Client: How does a nanobody grip a helical surface crowded with carboxylates, which are costly to strip of water? My target is molybdopterin converting factor subunit 1 from a Thermoplasmatota archaeon.

Target: MSEESEVLVKFFASARDIVGKKDLKMEIQQNWKVEDVLETIFKKYPELEEMEDQLLISVNKDRTKKNEVLKDGDEIAVMPPVTGG

Starting nanobody: QVQLVESGGGLVRTGGSLRLSCAASGSISSDHRMKWYRQAPGLQREWIATIYSDGDTVYASSVEGRFTGSRENEETVYLYLNNLEPEDTAVYYCEVRDKGVSESYWGQGTQVTVSS

Predicted complex (target, then binder):
């Protein structure tokens, strides 16, 4: 049986414009973190990688979880910063 | 701390080829990526290629098919510039950054000049 898990990546504002869609379902492997999902996305959408330093990332609406191992059904939000902070 | 040195630039005729090198020194992660940019006078810096730690390479459409990136090892990548045109004249820069980290390091650049 496949041991693959799946996450939902949501794109907002200019990140959505670059990717051309508001969300993307992605299969992940065991022990993947957000950084592995982002690298996969950046290989397809290098313009999004060019703004990487400005992106705000959350997992299930929690920014403190971006360095934790992802689980099946996790939602990753990719948000560029807002002006004014 | 990481230091980058680009090399291999020079003067070449239209239709010619060059190989650029980017060599990193210092503490560099095994999962970094190295990126090539160029900047012509009066223009904004343009991303042209990314070479990932696993050797996968992604190109800007402006150079795809003419430029080839490759990784020699963890510290060194190349950019092969083929079928060069005067419009490719620029300073070529290398950037390195680790996966998941926002900080990056840049080289000083190497000049490529393509004459007609």
């Amino acid at each position: 049986m496949s041991e693959e898990s799946e996450v939902l990546v949501k794109f907002f504002a200019s990140a959505r414009d670059i990717v051309g869609k508001k969300d993307l379902k992605m299969e992940i492997q065991q022990n993947w973190k957000v950084e592995d999902v982002l690298e996969t996305i950046f290989k397809k959408y290098p313009e999004l990688e060019e703004m990487e330093d400005q992106l705000l990332i959350s997992v299930n609406k929690d920014r403190t979880k971006k360095n934790e191992v992802l689980k099946d059904g996790d939602e990753i939000a990719v948000m560029p910063p807002v002006t004014g902070g | 701390q990481v230091q980058l040195v680009e090399s291999g630039g020079g003067l070449v005729r239209t239709g010619g080829s060059l190989r650029l090198s980017c060599a990193a020194s210092g503490s560099i992660s095994s999962d970094h990526r190295m990126k090539w940019y160029r900047q012509a006078p009066g223009l904004q810096r343009e991303w042209i290629a990314t070479i990932y730690s696993d050797g996968d390479t992604v190109y800007a459409s402006s150079v795809e098919g003419r430029f080839t990136g490759s990784r020699e090892n963890e510290e060194t990548v190349y950019l092969y510039l083929n079928n060069l045109e005067p419009e490719d004249t620029a300073v070529y820069y290398c950037e390195v950054r680790d996966k998941g980290v926002s900080e990056s390091y840049w080289g000083q650049g190497t000049q490529v000049t393509v004459s007609s």

Consultant: The site mixes the target's acidic E35, D36, E39, E49, E50, E52 and D53 with F42, K43 and P46. All structures and effects on binding here are computed, with nothing measured. Numbering is sequential along each chain. Swaps are always in the nanobody, and each variant is compared with the best design so far, the reference.

Client: What about K99N/S102F in CDR3? K99 lies against the target's E35 and E39 and forms salt bridges with D36 and E39, while S102 grazes its D53.

Consultant: Computed binding goes down, and the model finds no reliable pose. Losing a positive charge among acids is a plausible cause, though the phenylalanine may contribute.

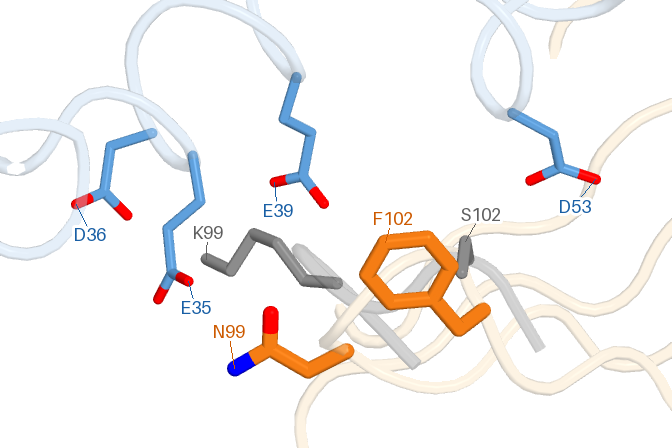
K99N/S102F overlaid on the reference pose near E35, D36, E39 and D53, with old side chains gray, new ones orange and target residues blue. Dashes in these pictures mark polar contacts in a single prediction; a bond that most other predictions lack is treated as absent in the text.

Client: And D56V/E103R? D56 in CDR2 rests against and ion-pairs with the target's K43; E103 in CDR3 has no lasting contact.

Consultant: Predicted affinity increases, making this the reference. V56 still rests on K43, and R103 makes no steady contact. Valine may suit the lysine's hydrocarbon stem, and both swaps make the nanobody more positive, but their effects cannot be separated.

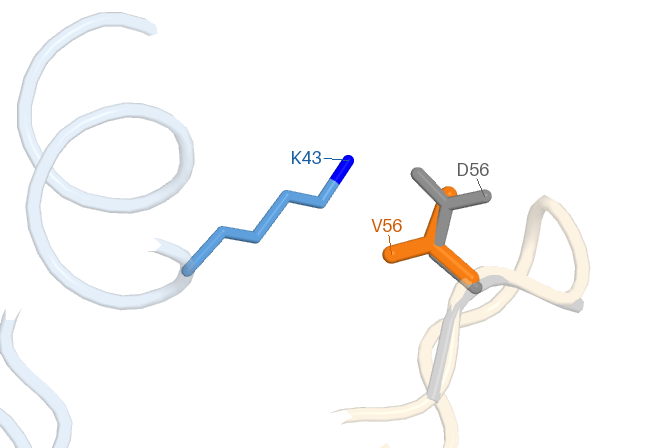
D56V beside the target's K43.

Client: What does G100N do? This CDR3 glycine just brushes the target's E35.

Consultant: It is predicted to be strongly deleterious. N100 finds no stable partner, and neighbouring K99 stops packing on the target's E39. The loop may need glycine's backbone freedom to position that lysine.

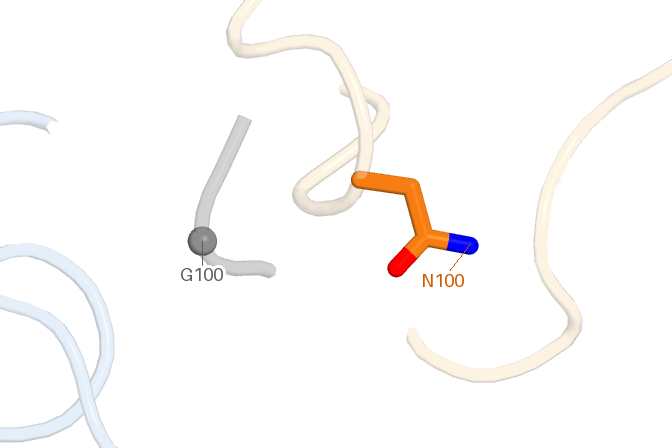
G100N, with the old binder overlaid on the new pose and no target residue close enough to draw.

Client: How about Y52S/S102P? Y52 in CDR2 lies across the target's E39 and K43, and S102 skims its D53.

Consultant: The variant is far less likely to bind, by the model, and has no dependable pose. Serine gives up the ring's surface while proline constrains CDR3; either could be responsible.

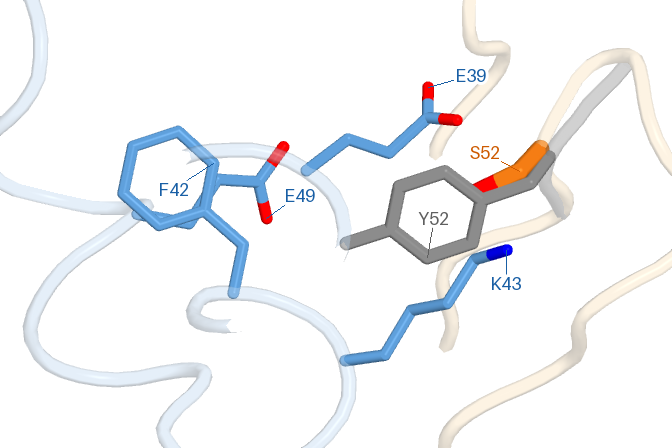
Y52S overlaid on the reference pose near the target's E39, F42, K43 and E49.

Client: And Y52M/K99R, changing that tyrosine and the lysine bridging the target's D36 and E39?

Consultant: Computed binding drops steeply, with no convincing pose. Hydrophobicity at 52 and charge at 99 are retained, so shape probably matters at one or both.

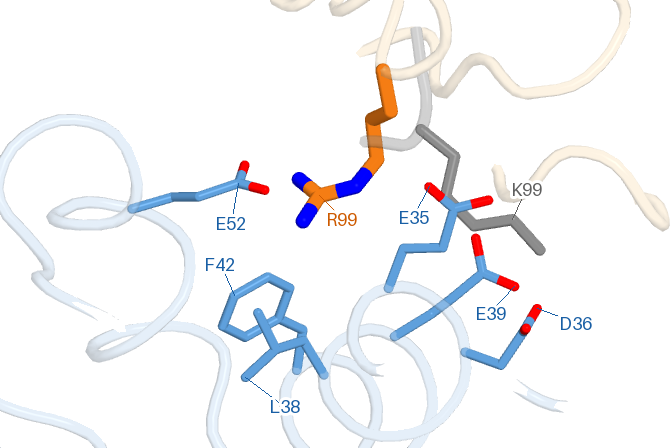
K99R overlaid on the reference pose near target residues including E35, D36 and E39.

Client: What happens with T50K? This CDR2 threonine hydrogen-bonds to the target's E49.

Consultant: Predicted affinity decreases. K50 forms salt bridges with the target's E49 and E50, touches P46 and hydrogen-bonds to its backbone. However, the nanobody's K35 loses E49, and its K99 loses E35 and D36. The new lysine seems to gain partners at the others' expense.

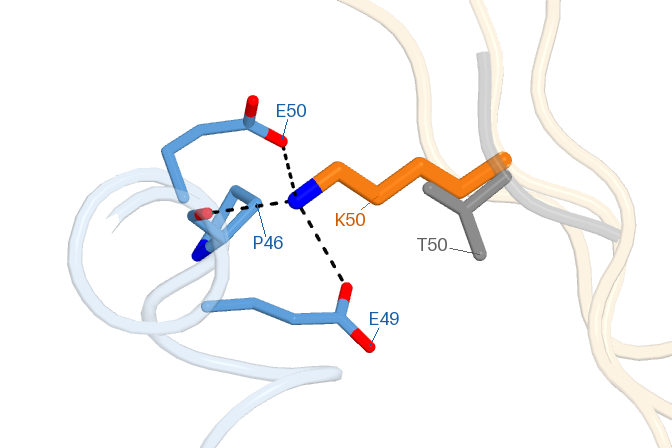
T50K with the target's P46, E49 and E50.

Client: What of K35R in CDR1, where the lysine pairs with the target's E49 and E50?

Consultant: That swap is predicted to be deleterious. R35 pairs with E49 and E52 instead. Despite some gains elsewhere, the nanobody's R97 loses its bridges to the target's E52 and D53, perhaps because the arginines compete.

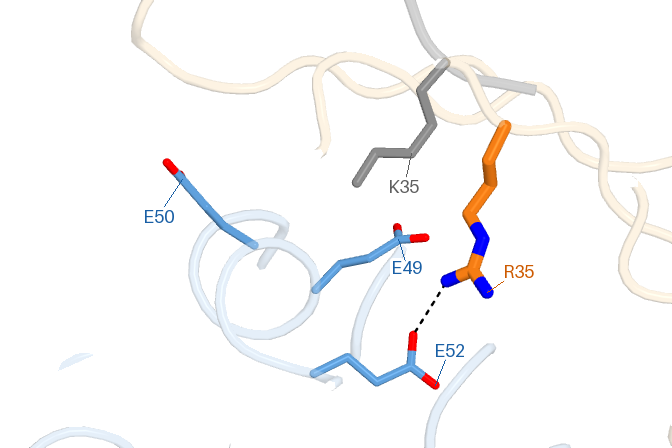
K35R with the target's E49, E50 and E52.

Client: And D54V/V56I in CDR2? D54 forms a salt bridge with the target's K43, which V56 leans on.

Consultant: Computed binding goes down sharply, and the pose becomes uncertain. Removing the remaining acid beside K43 may be costly, though isoleucine could also crowd it.

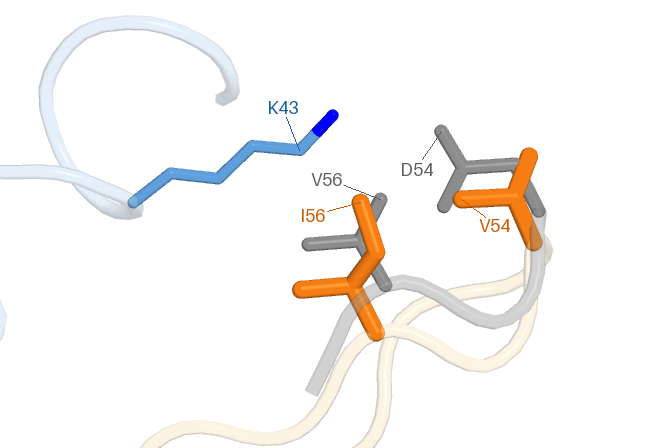
D54V/V56I around the target's K43.

Client: How does R33L/R97N fare? R33 in CDR1 ion-pairs with the target's E49 and E52, and R97 in CDR3 with its E52 and D53.

Consultant: The model makes binding much less likely and settles on no trustworthy pose. Stripping both positive charges probably weakens attraction to this acidic patch.

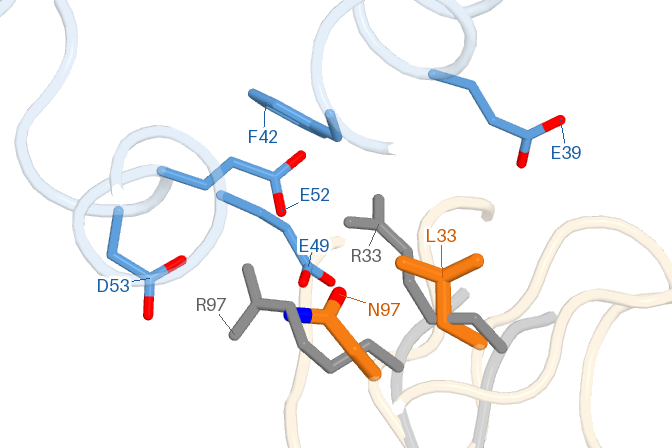
R33L/R97N overlaid on the reference pose near the target's E39, F42, E49, E52 and D53.

Client: What about Y52F/S102N, replacing the ring on the target's E39 and K43 and the serine near its D53?

Consultant: Predicted affinity decreases greatly. F52 keeps that packing and adds the target's F42, while N102 holds nothing steadily. The missing hydroxyl could matter, since it can bond to the target's E49, but the asparagine remains a suspect.

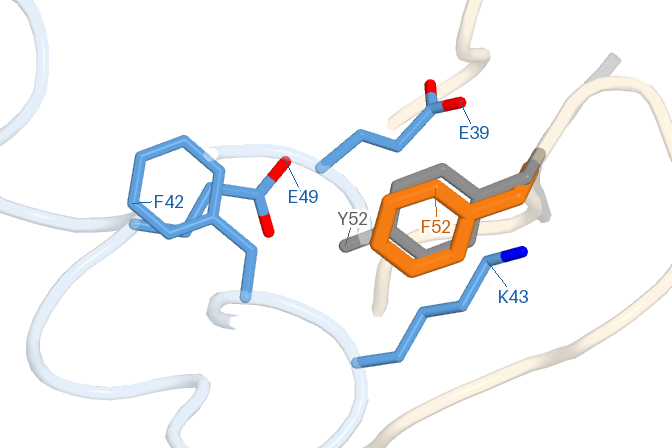
Y52F with the target's E39, F42, K43 and E49.

Client: And Y52R/G100N, at the same tyrosine and the glycine brushing the target's E35?

Consultant: Together they are predicted to be highly deleterious, leaving no credible pose. G100N alone already carries a large penalty, so this says little about arginine.

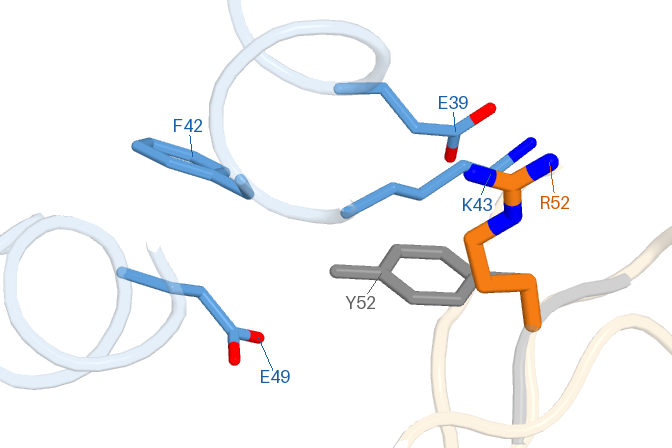
Y52R overlaid on the reference pose near the target's E39, F42, K43 and E49.

Client: What does V58T do? This CDR2 valine sits against the target's K43 and P46.

Consultant: Computed binding goes up, and the variant becomes the reference. T58 keeps P46 and hydrogen-bonds to the target's E49, while the nanobody's R33 gains E35 and E39 and its K35 loses E49. Threonine likely helps by preserving valine's shape while offering the carboxylate a hydroxyl.

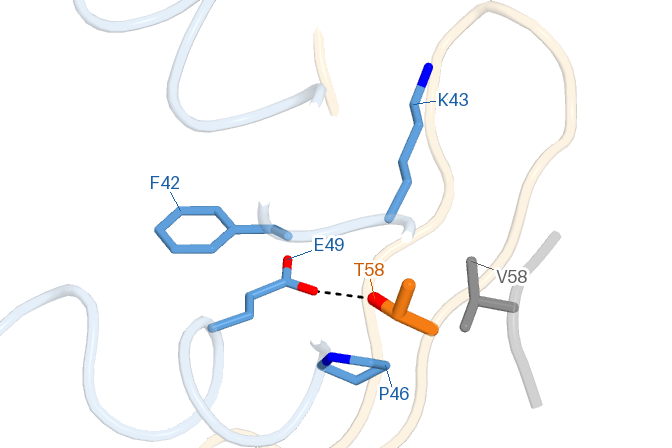
V58T with the target's F42, K43, P46 and E49.

Client: How about Y52S/T58I? Both current residues hydrogen-bond to the target's E49; Y52 also covers E39 and K43, and T58 touches P46.

Consultant: Predicted affinity falls a long way. S52 hardly reaches E39 and K43, while I58 nestles against F42, P46 and E49. That packing apparently cannot replace the lost ring and hydrogen bonds.

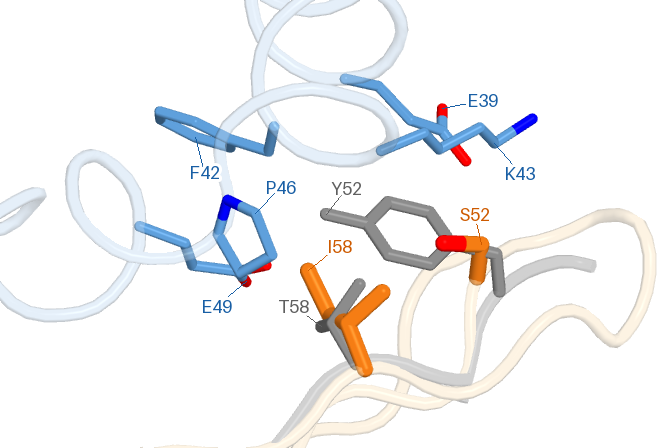
Y52S/T58I with the target's E39, F42, K43, P46 and E49.

Client: And R33D? The arginine now forms salt bridges with the target's E35, E39, E49 and E52.

Consultant: This variant is less likely to bind, by the model. D33 sits near the like-charged E39, and the nanobody's R97 loses the target's D53. Repulsion probably replaces attraction, perhaps cushioned by new contacts with the target's E49 and E50.

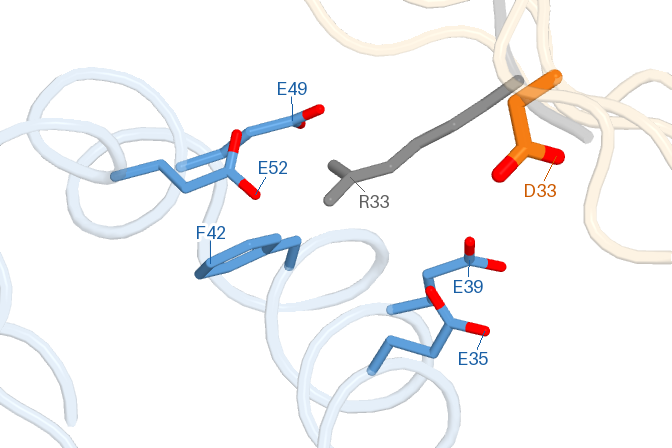
R33D with the target's E35, E39, F42, E49 and E52.

Client: What about V56E/R103E? V56 rests on the target's K43, and R103 has no steady partner.

Consultant: Computed binding goes down heavily, although E56 keeps the packing and adds a salt bridge to K43. E103 stays unengaged. A more negative nanobody facing an acidic target is the likely problem.

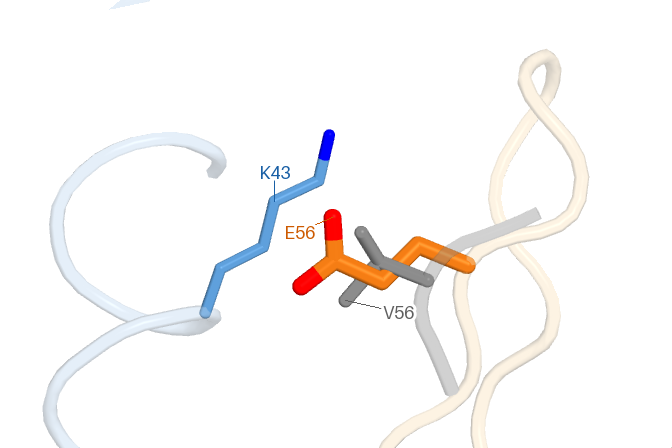
V56E beside the target's K43.

Client: And Y59E/S102G? Y59 in CDR2 grazes the target's P46, while S102 now lacks a stable contact.

Consultant: The pair is predicted to be deleterious. Contacts scarcely change and do not explain it; added negative charge or a looser CDR3 might.

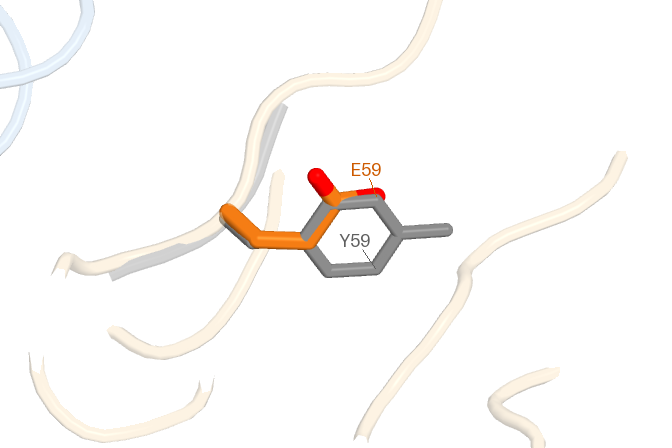
Y59E, with no target residue close enough to draw.

Client: What happens with D31Y/T58L? D31 in CDR1 sits near the target's like-charged D36 and E39; T58 touches P46 and bonds to E49.

Consultant: Predicted affinity decreases substantially. Y31 only skims D36, and L58 shifts to F42 and K43, without the E49 bond. The nanobody's R33 also loses the target's E35. These losses may outweigh any relief from repulsion.

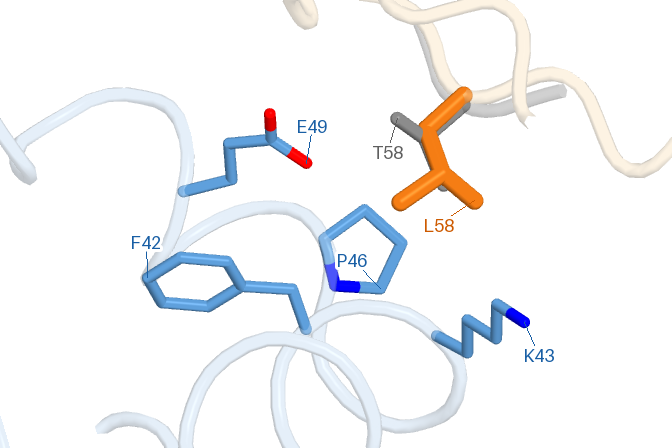
T58L with the target's F42, K43, P46 and E49.

Client: How about M34W/S104D, in CDR1 and CDR3? Neither current residue steadily touches the target.

Consultant: They are predicted to be beneficial, giving a new reference. Neither new residue makes steady contact either. The nanobody's S61 gains a backbone hydrogen bond to the target's E50, and its R97 takes over E35 from R33. The effect seems indirect, perhaps through loop positioning, and it arises despite an added acid.

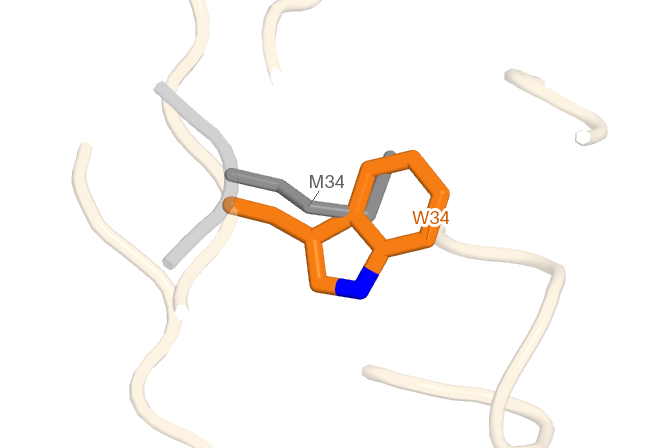
M34W, with no target residue near enough to show.

Client: And Y52A alone, removing the ring on the target's E39 and K43 and the hydroxyl bonded to its E49?

Consultant: Computed binding goes down. A52 touches only E39. The nanobody's S53 gains hydrogen bonds to E39 and its S102 to the target's K33, but these apparently fall short of replacing tyrosine.

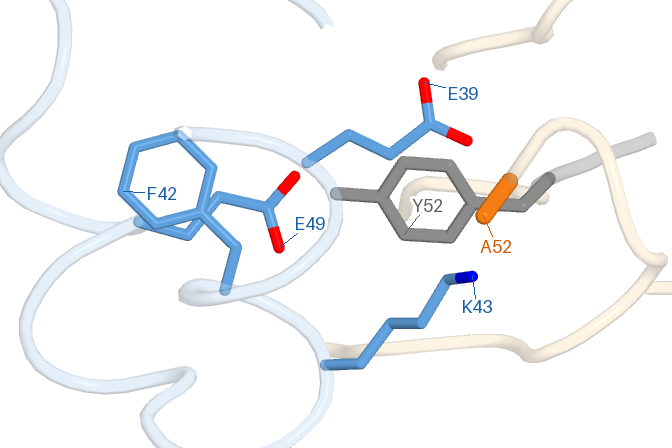
Y52A with the target's E39, F42, K43 and E49.

Client: Which design comes out best?

Consultant: The one carrying M34W/D56V/V58T/E103R/S104D. Its predicted affinity is far above the starting design's, and its modelled interface is confident.

Final nanobody: QVQLVESGGGLVRTGGSLRLSCAASGSISSDHRWKWYRQAPGLQREWIATIYSDGVTTYASSVEGRFTGSRENEETVYLYLNNLEPEDTAVYYCEVRDKGVSRDYWGQGTQVTVSS

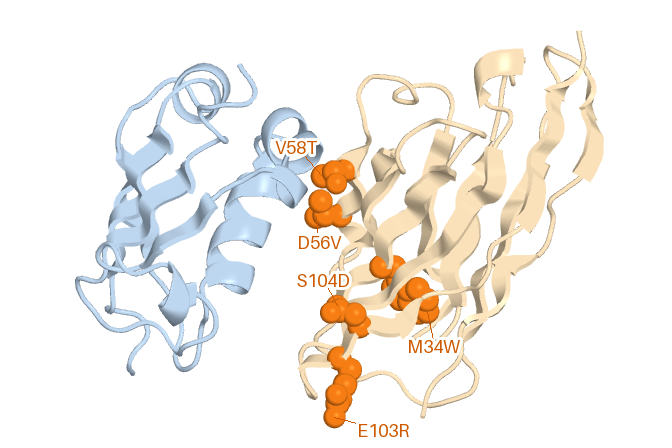
The final complex, target pale blue and nanobody pale orange, with side chains that differ from the start as orange spheres.

Client: So what does this target want from a binder?

Consultant: The predictions favor well-placed positive charges beside a compact patch of packing and hydroxyl groups. The nanobody's K99 meets the target's E35, D36 and E39, its R97 meets E35, and its K35 meets E52. Arginine is preferred to aspartate at 33, although it lacks a steady contact in the final pose.

The nanobody's T50, Y52 and T58 all hydrogen-bond to the target's E49, with W47 packed alongside. Its Y52, D54 and V56 surround the target's K43, and T58 rests on P46.

The predictions argue against shrinking Y52, replacing G100, enlarging T50 or K35 into competing cations, and adding acids facing the target's carboxylates. A new salt bridge is no guarantee of better predicted binding, so weigh what it displaces and the charge it brings.